The antibody covered a surface of PduH, a protein from Rubrobacteraceae, made mostly of loops, where arginines and a histidine lay among hydrophobic side chains and exposed backbone. All structures and binding outcomes described here were computed rather than measured.

Target sequence: MPAAGRRNVTPDEPERPAIHVALGNEADERLYGRVAVGAEEEGIPCRLVPEEGSDAVALAFSAAGSSRLGVGVGVASGRVAVHERHMPAGRPVVATEAGDRAEDACRQAGSNAARLVIGVPLWLLQER

Starting antibody Fv: VH: QVQLQQPGTDLVKPGASVKLSCKASGYIFTNKLTHWVKQRPGQGLEWIGNILPLTDIVNQNEKFKNKATLTVDKSSSTAYMHLSSLTSEDSAVYYCAIHSFIDNYWGQGTTLTVSS VL: DIVMTQSQKFMSTSVGDRVSVTCKASQNIKNFLAWYQQKPGQSPKALIYSATDRQSGVPDRFTGSGSGTDFTLTISDVQSEDLTEYFCEQDYSDPYTFGGGTKLEIK

Computed backbone of the complex, before any changes:
Amino acid sequence: MPAAGRRNVTPDEPERPAIHVALGNEADERLYGRVAVGAEEEGIPCRLVPEEGSDAVALAFSAAGSSRLGVGVGVASGRVAVHERHMPAGRPVVATEAGDRAEDACRQAGSNAARLVIGVPLWLLQER
Amino acid sequence: QVQLQQPGTDLVKPGASVKLSCKASGYIFTNKLTHWVKQRPGQGLEWIGNILPLTDIVNQNEKFKNKATLTVDKSSSTAYMHLSSLTSEDSAVYYCAIHSFIDNYWGQGTTLTVSS
Amino acid sequence: DIVMTQSQKFMSTSVGDRVSVTCKASQNIKNFLAWYQQKPGQSPKALIYSATDRQSGVPDRFTGSGSGTDFTLTISDVQSEDLTEYFCEQDYSDPYTFGGGTKLEIK
């Protein structure tokens, strides 16, 4: 496995900080693209991260904890959650029961995750 | 521009309670966590907890669970910390702050003196 | 709780020197480390986030390095206004914790 010396350990240009997205084991992989579209429309990049589980809130928290932006999105079991790594693990910023509207909920979650980063008002659908 | 305004000083007697305020301006108060930090000479800086004004959800250092209560008033963009059963060990500077990826702004701090 | 240790409470230096302030975490905190400067009578001012990235408006002479457990703030070409106190902070896992501080003094 050839290495370019220090470039594999300390790259010259660090990756852009991104919102991290974790999909549950059975989630449609296309849902990441919907989250990413929502976030990128607000100007913030996303990155899919490998996580395992079926709890959207736990996935979102783990994703937030790995993000330099401190913001994560989790998608599982018809639910989408937006989290921030300084929140209590079980209490996300926003969670939506999407059911069969998962694509729209994921795009909205991406937008809200990005809005959390930028500091502009969120799209709140319903109180939980 | 981001500002977190805190009263400069407060003087209280042991056993009393006090409610410290932190008025926010220049940013969207509701979707950013407000953190509270205690600073004593010799004890350094201690994180007390944070609150998300949007939801009133609190994440708090267990050390302060029986000492501090965090609340917000969204209509006035003001965070509050209530300190109870004051002792001389509560004499400190108390800061509010926003602290996320690139946002790291602190109030000027309130110097609380608990004097018998 | 994660303990953040700044082993030197005081360091002597001169204007124009290079000085390094160290901070050690009691466990791996990845890069979730901030450096603060605090002048007497003032609130902390953030210098470095994510262990290595300068906050906006912070001069290039301030450099953060390290990851995992060992972190360093390096001040090149020390200025007189830099002769004050520096703290590290981890925000990897609550409760978030601070180092005990290092005061930079004139030699």

HC and LC mark the antibody's heavy and light chains, each numbered sequentially; CDRs are their binding loops.

## Candidate 1

The first candidate had aspartate in place of HC Asn31, serine in place of HC Thr55, aspartate in place of LC Phe32 and glutamate in place of LC Asp91. HC Asn31 had hydrogen-bonded to the target's Val120 backbone, while HC Thr55 grazed target Met87 and Val93. Both LC residues had met target Arg85, the aspartate through a salt bridge.

Predicted affinity fell sharply. No reliable binding pose emerged, so no single mutation could be blamed.

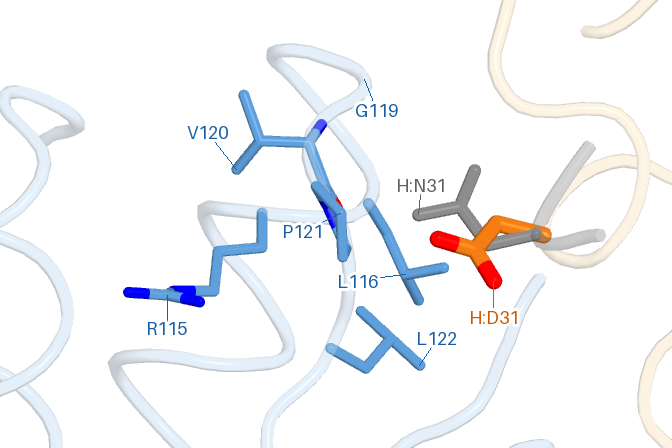
Aspartate (orange) in place of HC Asn31 (gray), with target residues including Val120 and Leu122 in blue. Each close-up shows one of several predicted models, with close polar atoms joined by dashes; the description keeps to bonds found in a majority of the models.

## Candidate 2

Leucine in place of HC Asn31, beside target Val120 and Leu122, accompanied three CDR-L3 mutations: serine, glutamate and histidine in place of LC Asp91, Tyr92 and Tyr96, respectively. Between them, these three had touched target Arg85 and His86.

The combination was predicted to be strongly deleterious, and the antibody could not be placed with confidence. Removing the salt bridge to target Arg85 may have contributed.

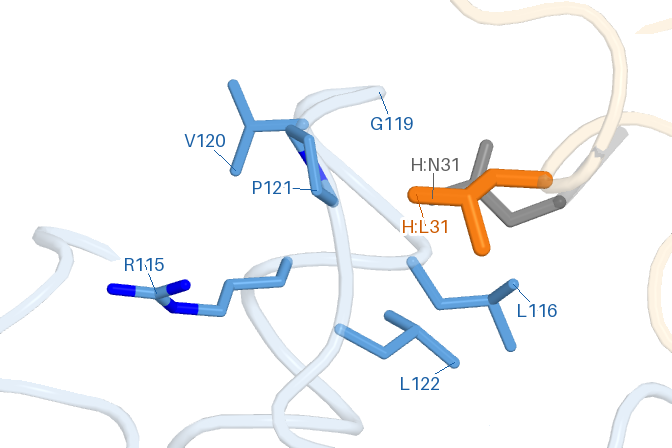
Leucine in place of HC Asn31, laid onto the earlier pose near target Val120 and Leu122.

## Candidate 3

Threonine in place of LC Tyr96 removed a CDR-L3 ring that had rested against target His86.

This alone brought a large predicted loss, leaving the starting design as the current lead. No dependable pose remained, suggesting that the histidine needed support that a short side chain could not supply.

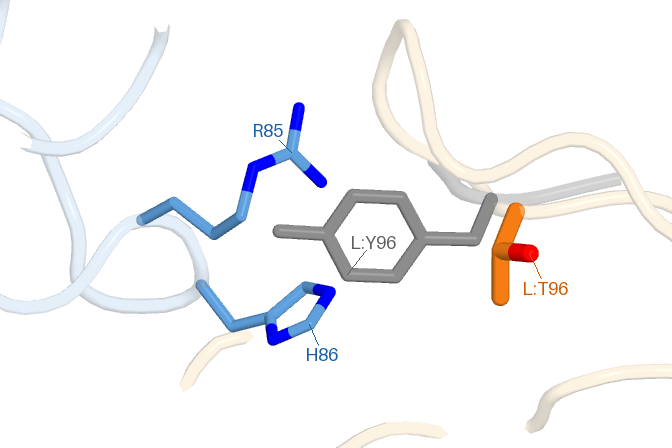
Threonine in place of LC Tyr96, with target Arg85 and His86.

## Candidate 4

This candidate carried threonine in place of HC Ile28, tyrosine in place of HC Phe101, leucine in place of HC Ile102 and serine in place of LC Asp94. HC Ile28 had covered target Gly119 through Pro121, and HC Phe101 target Pro17, Arg68 and Leu69. The other two lacked consistent contacts.

Predicted affinity increased, and all four mutations entered the current lead. HC Thr28 hydrogen-bonded to the target's Gly119 backbone, HC Tyr101 kept the ring's contacts, and HC Asn31 now reached target Leu116. The new hydrogen bond may have helped, but its effect was not isolated.

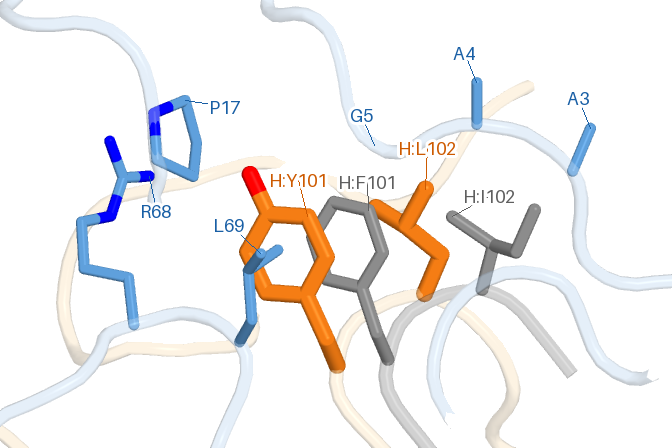
Tyrosine and leucine in place of HC Phe101 and Ile102, with target Pro17, Arg68 and Leu69.

## Candidate 5

Valine was put in place of HC Asn31, the CDR-H1 residue that had touched target Leu116 and hydrogen-bonded to the target's Val120 backbone.

The mutation was predicted to be beneficial, making this candidate the current lead. Valine lay against target Gly119, Val120 and Leu122, and HC Thr28 gained contact with target Val120, although target His86 lost some contacts. A compact hydrophobic side chain probably suited this nonpolar patch better than an amide.

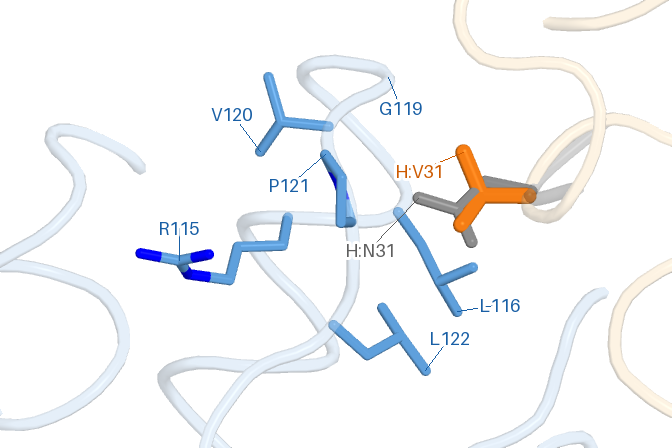
Valine in place of HC Asn31, with target Gly119, Val120 and Leu122.

## Candidate 6

Here tyrosine stood in place of HC Val31, threonine in place of HC Lys32, asparagine in place of HC Ile57 and tryptophan in place of LC Phe32. On the target, the valine had covered Gly119, Val120 and Leu122; the lysine had grazed Gly119; the isoleucine had met Met87, Pro88 and Arg91; and the phenylalanine had touched Arg85.

A large predicted loss followed. LC Trp32 gained contacts, but HC Tyr31 left target Gly119 and Val120, HC Asn57 kept only target Arg91, and HC Leu54 lost target Leu122. Disturbed hydrophobic packing plausibly outweighed the additions.

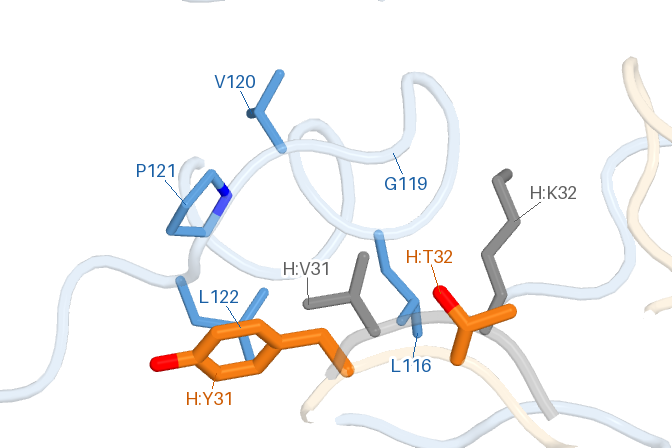
Tyrosine and threonine in place of HC Val31 and Lys32, with target Gly119 through Leu122.

## Candidate 7

Glycine in place of HC Tyr101 removed the CDR-H3 ring lying on target Pro17, Arg68 and Leu69.

Predicted affinity decreased. Glycine hydrogen-bonded to the backbone of target Val117, and HC Lys32 to that of target Leu116 and Val117, but these bonds apparently could not repay the lost packing.

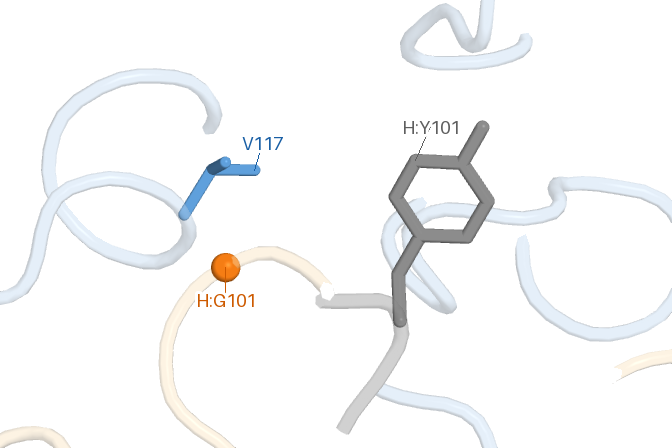
Glycine in place of HC Tyr101 near target Val117, with the old binder laid onto the new pose.

## Candidate 8

In CDR-H2, glutamate was tried in place of HC Ile57, which had lain against target Met87, Pro88 and Arg91.

The exchange was predicted to be neutral and was not kept. Glutamate formed a salt bridge with target Arg91 but lost target Pro88, changes that may have cancelled.

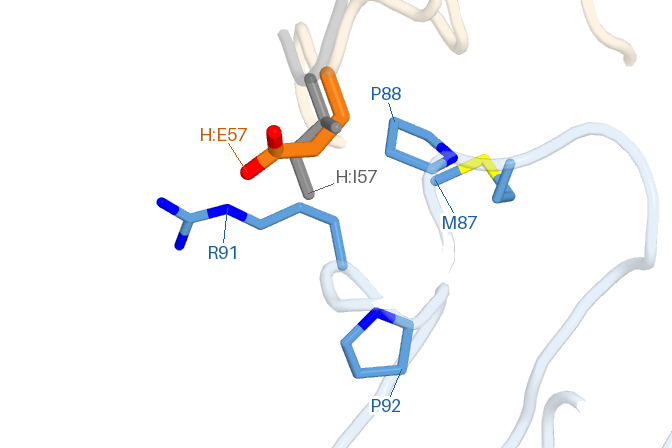
Glutamate in place of HC Ile57, with target Met87, Pro88 and Arg91.

## Candidate 9

Threonine in place of LC Phe32 shortened a CDR-L1 side chain that had leaned on target Arg85.

Predicted affinity hardly moved, and the current lead stood. Threonine only grazed the arginine, while HC His99 regained a backbone hydrogen bond to target His86. The ring seemed dispensable.

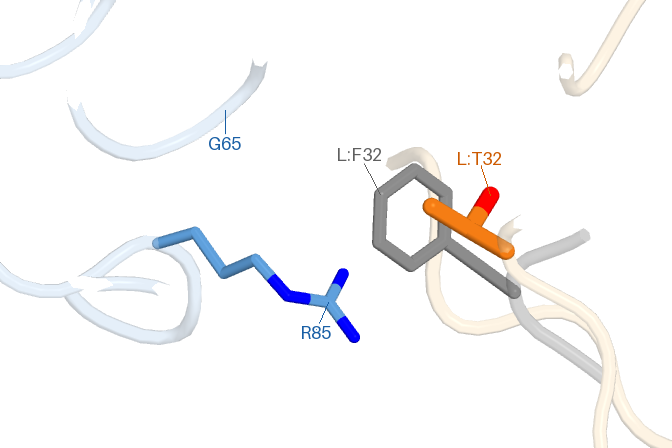
Threonine in place of LC Phe32, with target Gly65 and Arg85.

## Candidate 10

Glutamate in place of HC Tyr101 put a negative charge where the ring had met target Pro17, Arg68 and Leu69.

Neither gain nor loss was predicted, and tyrosine stayed. On the target, glutamate still touched Arg68 and Leu69 and formed a salt bridge with Arg85, but approached the like charge of Glu84. The attraction probably offset that repulsion and the reduced packing.

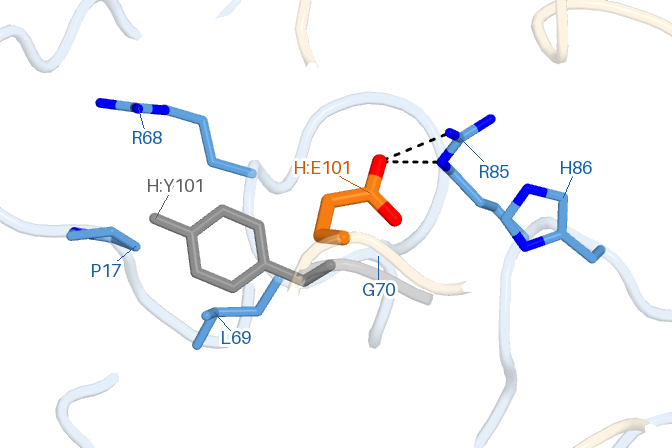
Glutamate in place of HC Tyr101, with target Arg68, Leu69 and Arg85.

## Candidate 11

Lysine in place of HC Tyr101 offered a positive charge to the ring's target partners, Pro17, Arg68 and Leu69.

This was predicted to be deleterious. Lysine found no lasting contact, and HC His35 lost its hold on target His86. The target's nearby arginines likely repelled the new side chain.

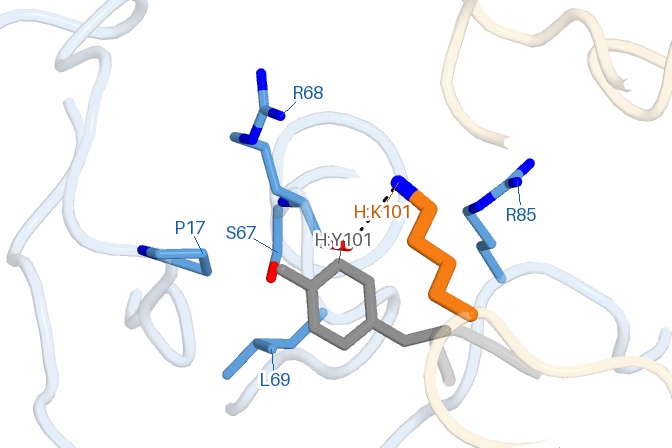
Lysine in place of HC Tyr101, with target Arg68, Leu69 and Arg85.

## Candidate 12

Phenylalanine went in place of HC Thr28, which had hydrogen-bonded to target Gly119 and touched target Val120 and Pro121.

Predicted affinity was about the same, so threonine remained. The ring covered all three residues without the hydrogen bond, while HC His35 lost contact with target His86. Packing could apparently substitute for that bond.

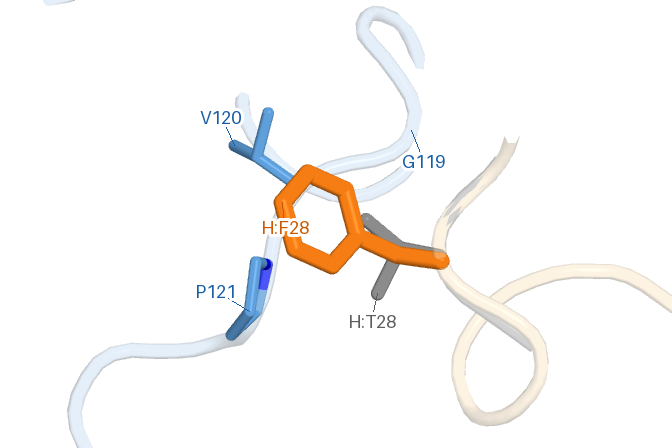
Phenylalanine in place of HC Thr28, with target Gly119, Val120 and Pro121.

## Candidate 13

Glutamine in place of HC His99 altered a CDR-H3 residue that had only brushed target His86.

The mutation was predicted to be neutral and was set aside. LC Asp91 regained packing against target His86, but glutamine stayed as peripheral as its predecessor, which probably explained the tolerance.

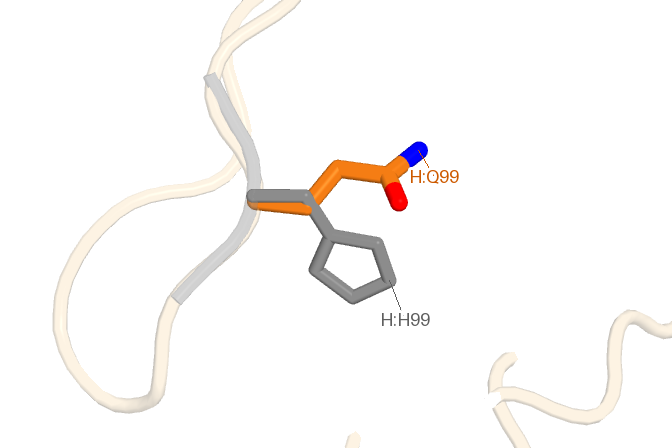
Glutamine in place of HC His99, with no target residue close enough to draw.

## Candidate 14

Glutamine in place of HC Leu54 changed a CDR-H2 residue that had rested on target Leu122.

Predicted affinity held steady, and leucine was retained. Glutamine merely skimmed target Leu124, while HC His99 and LC Asp91 recovered contacts with target His86, perhaps in compensation.

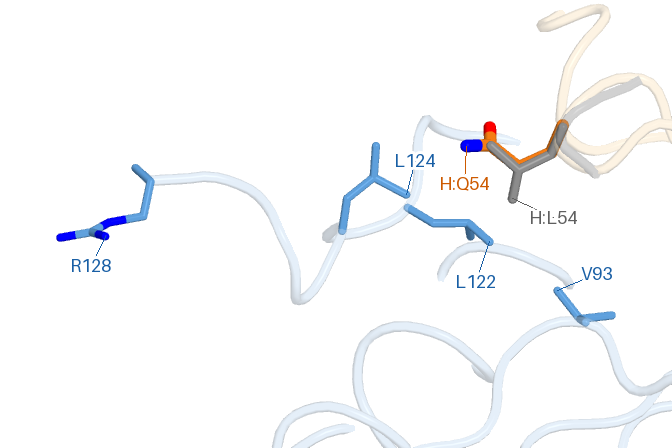
Glutamine in place of HC Leu54, with target Val93, Leu122 and Leu124.

## Candidate 15

This candidate combined valine in place of HC Ile57, isoleucine in place of HC His99, valine in place of LC Leu33 and glutamate in place of LC Asp53. On the target, the first position had covered Met87, Pro88 and Arg91, the second had brushed His86, the third had no regular partner, and the fourth had formed a salt bridge with Arg68.

The set was predicted to be neutral and was not adopted. The same contacts persisted, presumably because the closely engaged positions kept their chemistry.

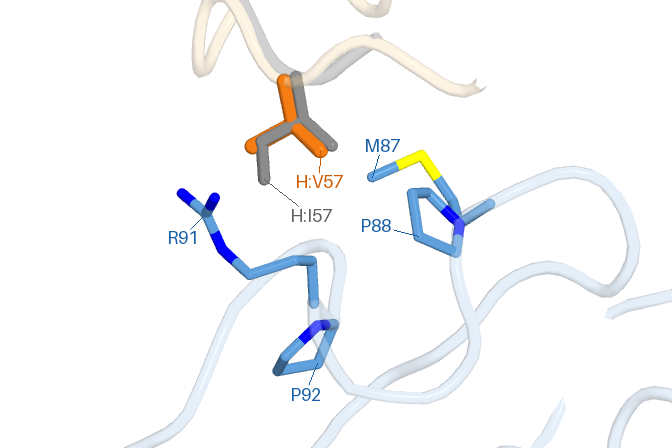
Valine in place of HC Ile57, with target Met87, Pro88 and Arg91.

## Candidate 16

Arginine was introduced in place of HC Val58, a CDR-H2 residue that had scarcely reached target Pro88.

No appreciable change was predicted, and valine stayed. Arginine made the same marginal contact, probably too slight for its charge to matter.

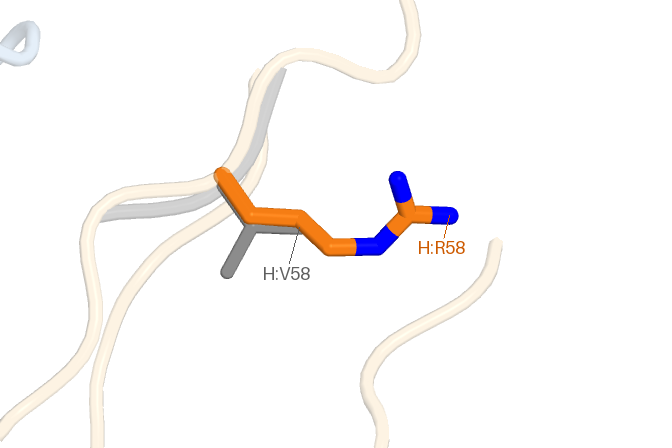
Arginine in place of HC Val58, with no target residue near enough to show.

## What the predictions favored

Candidate 5 was the best design, with a confidently modelled interface and a large predicted gain over the start. It carried HC Thr28, Val31, Tyr101 and Leu102, together with LC Ser94.

Final sequence: VH: QVQLQQPGTDLVKPGASVKLSCKASGYTFTVKLTHWVKQRPGQGLEWIGNILPLTDIVNQNEKFKNKATLTVDKSSSTAYMHLSSLTSEDSAVYYCAIHSYLDNYWGQGTTLTVSS VL: DIVMTQSQKFMSTSVGDRVSVTCKASQNIKNFLAWYQQKPGQSPKALIYSATDRQSGVPDRFTGSGSGTDFTLTISDVQSEDLTEYFCEQDYSSPYTFGGGTKLEIK

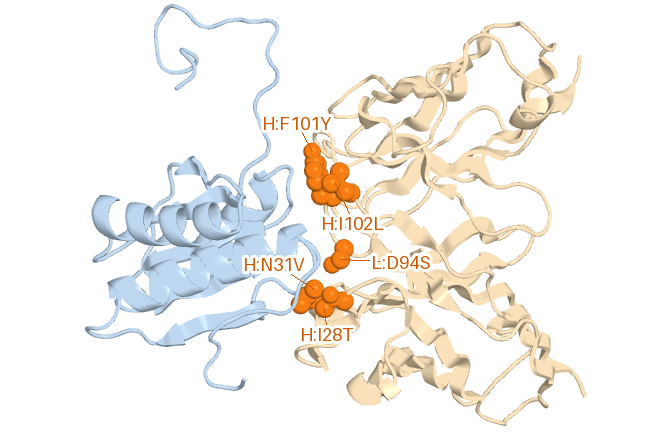
The final complex, with the target pale blue, the binder pale orange and the mutated side chains as orange spheres.

The predictions favored enclosing target Arg85 and His86 with an aromatic ring at LC Tyr96 and a carboxylate at LC Asp91, although the latter was never mutated alone. HC Leu33, His35, Asn50, Leu52 and Asn59, all unvaried, added packing and backbone hydrogen bonds along that target loop, and an acid at LC 53 paired with target Arg68.

Compact, hydrophobic valine at HC 31, facing target Val120 and Leu122, gave the only predicted gain from a single mutation. HC 101 favored an aromatic or acidic side chain that reached target Arg68 and Leu69. HC 28, 54, 57, 58 and 99 and LC 32 tolerated the single mutations tried, and extra contacts did not by themselves raise predicted affinity. The predictions argued against glycine or a positive charge at HC 101, a short side chain at LC 96, and disturbing several hydrophobic contacts at once.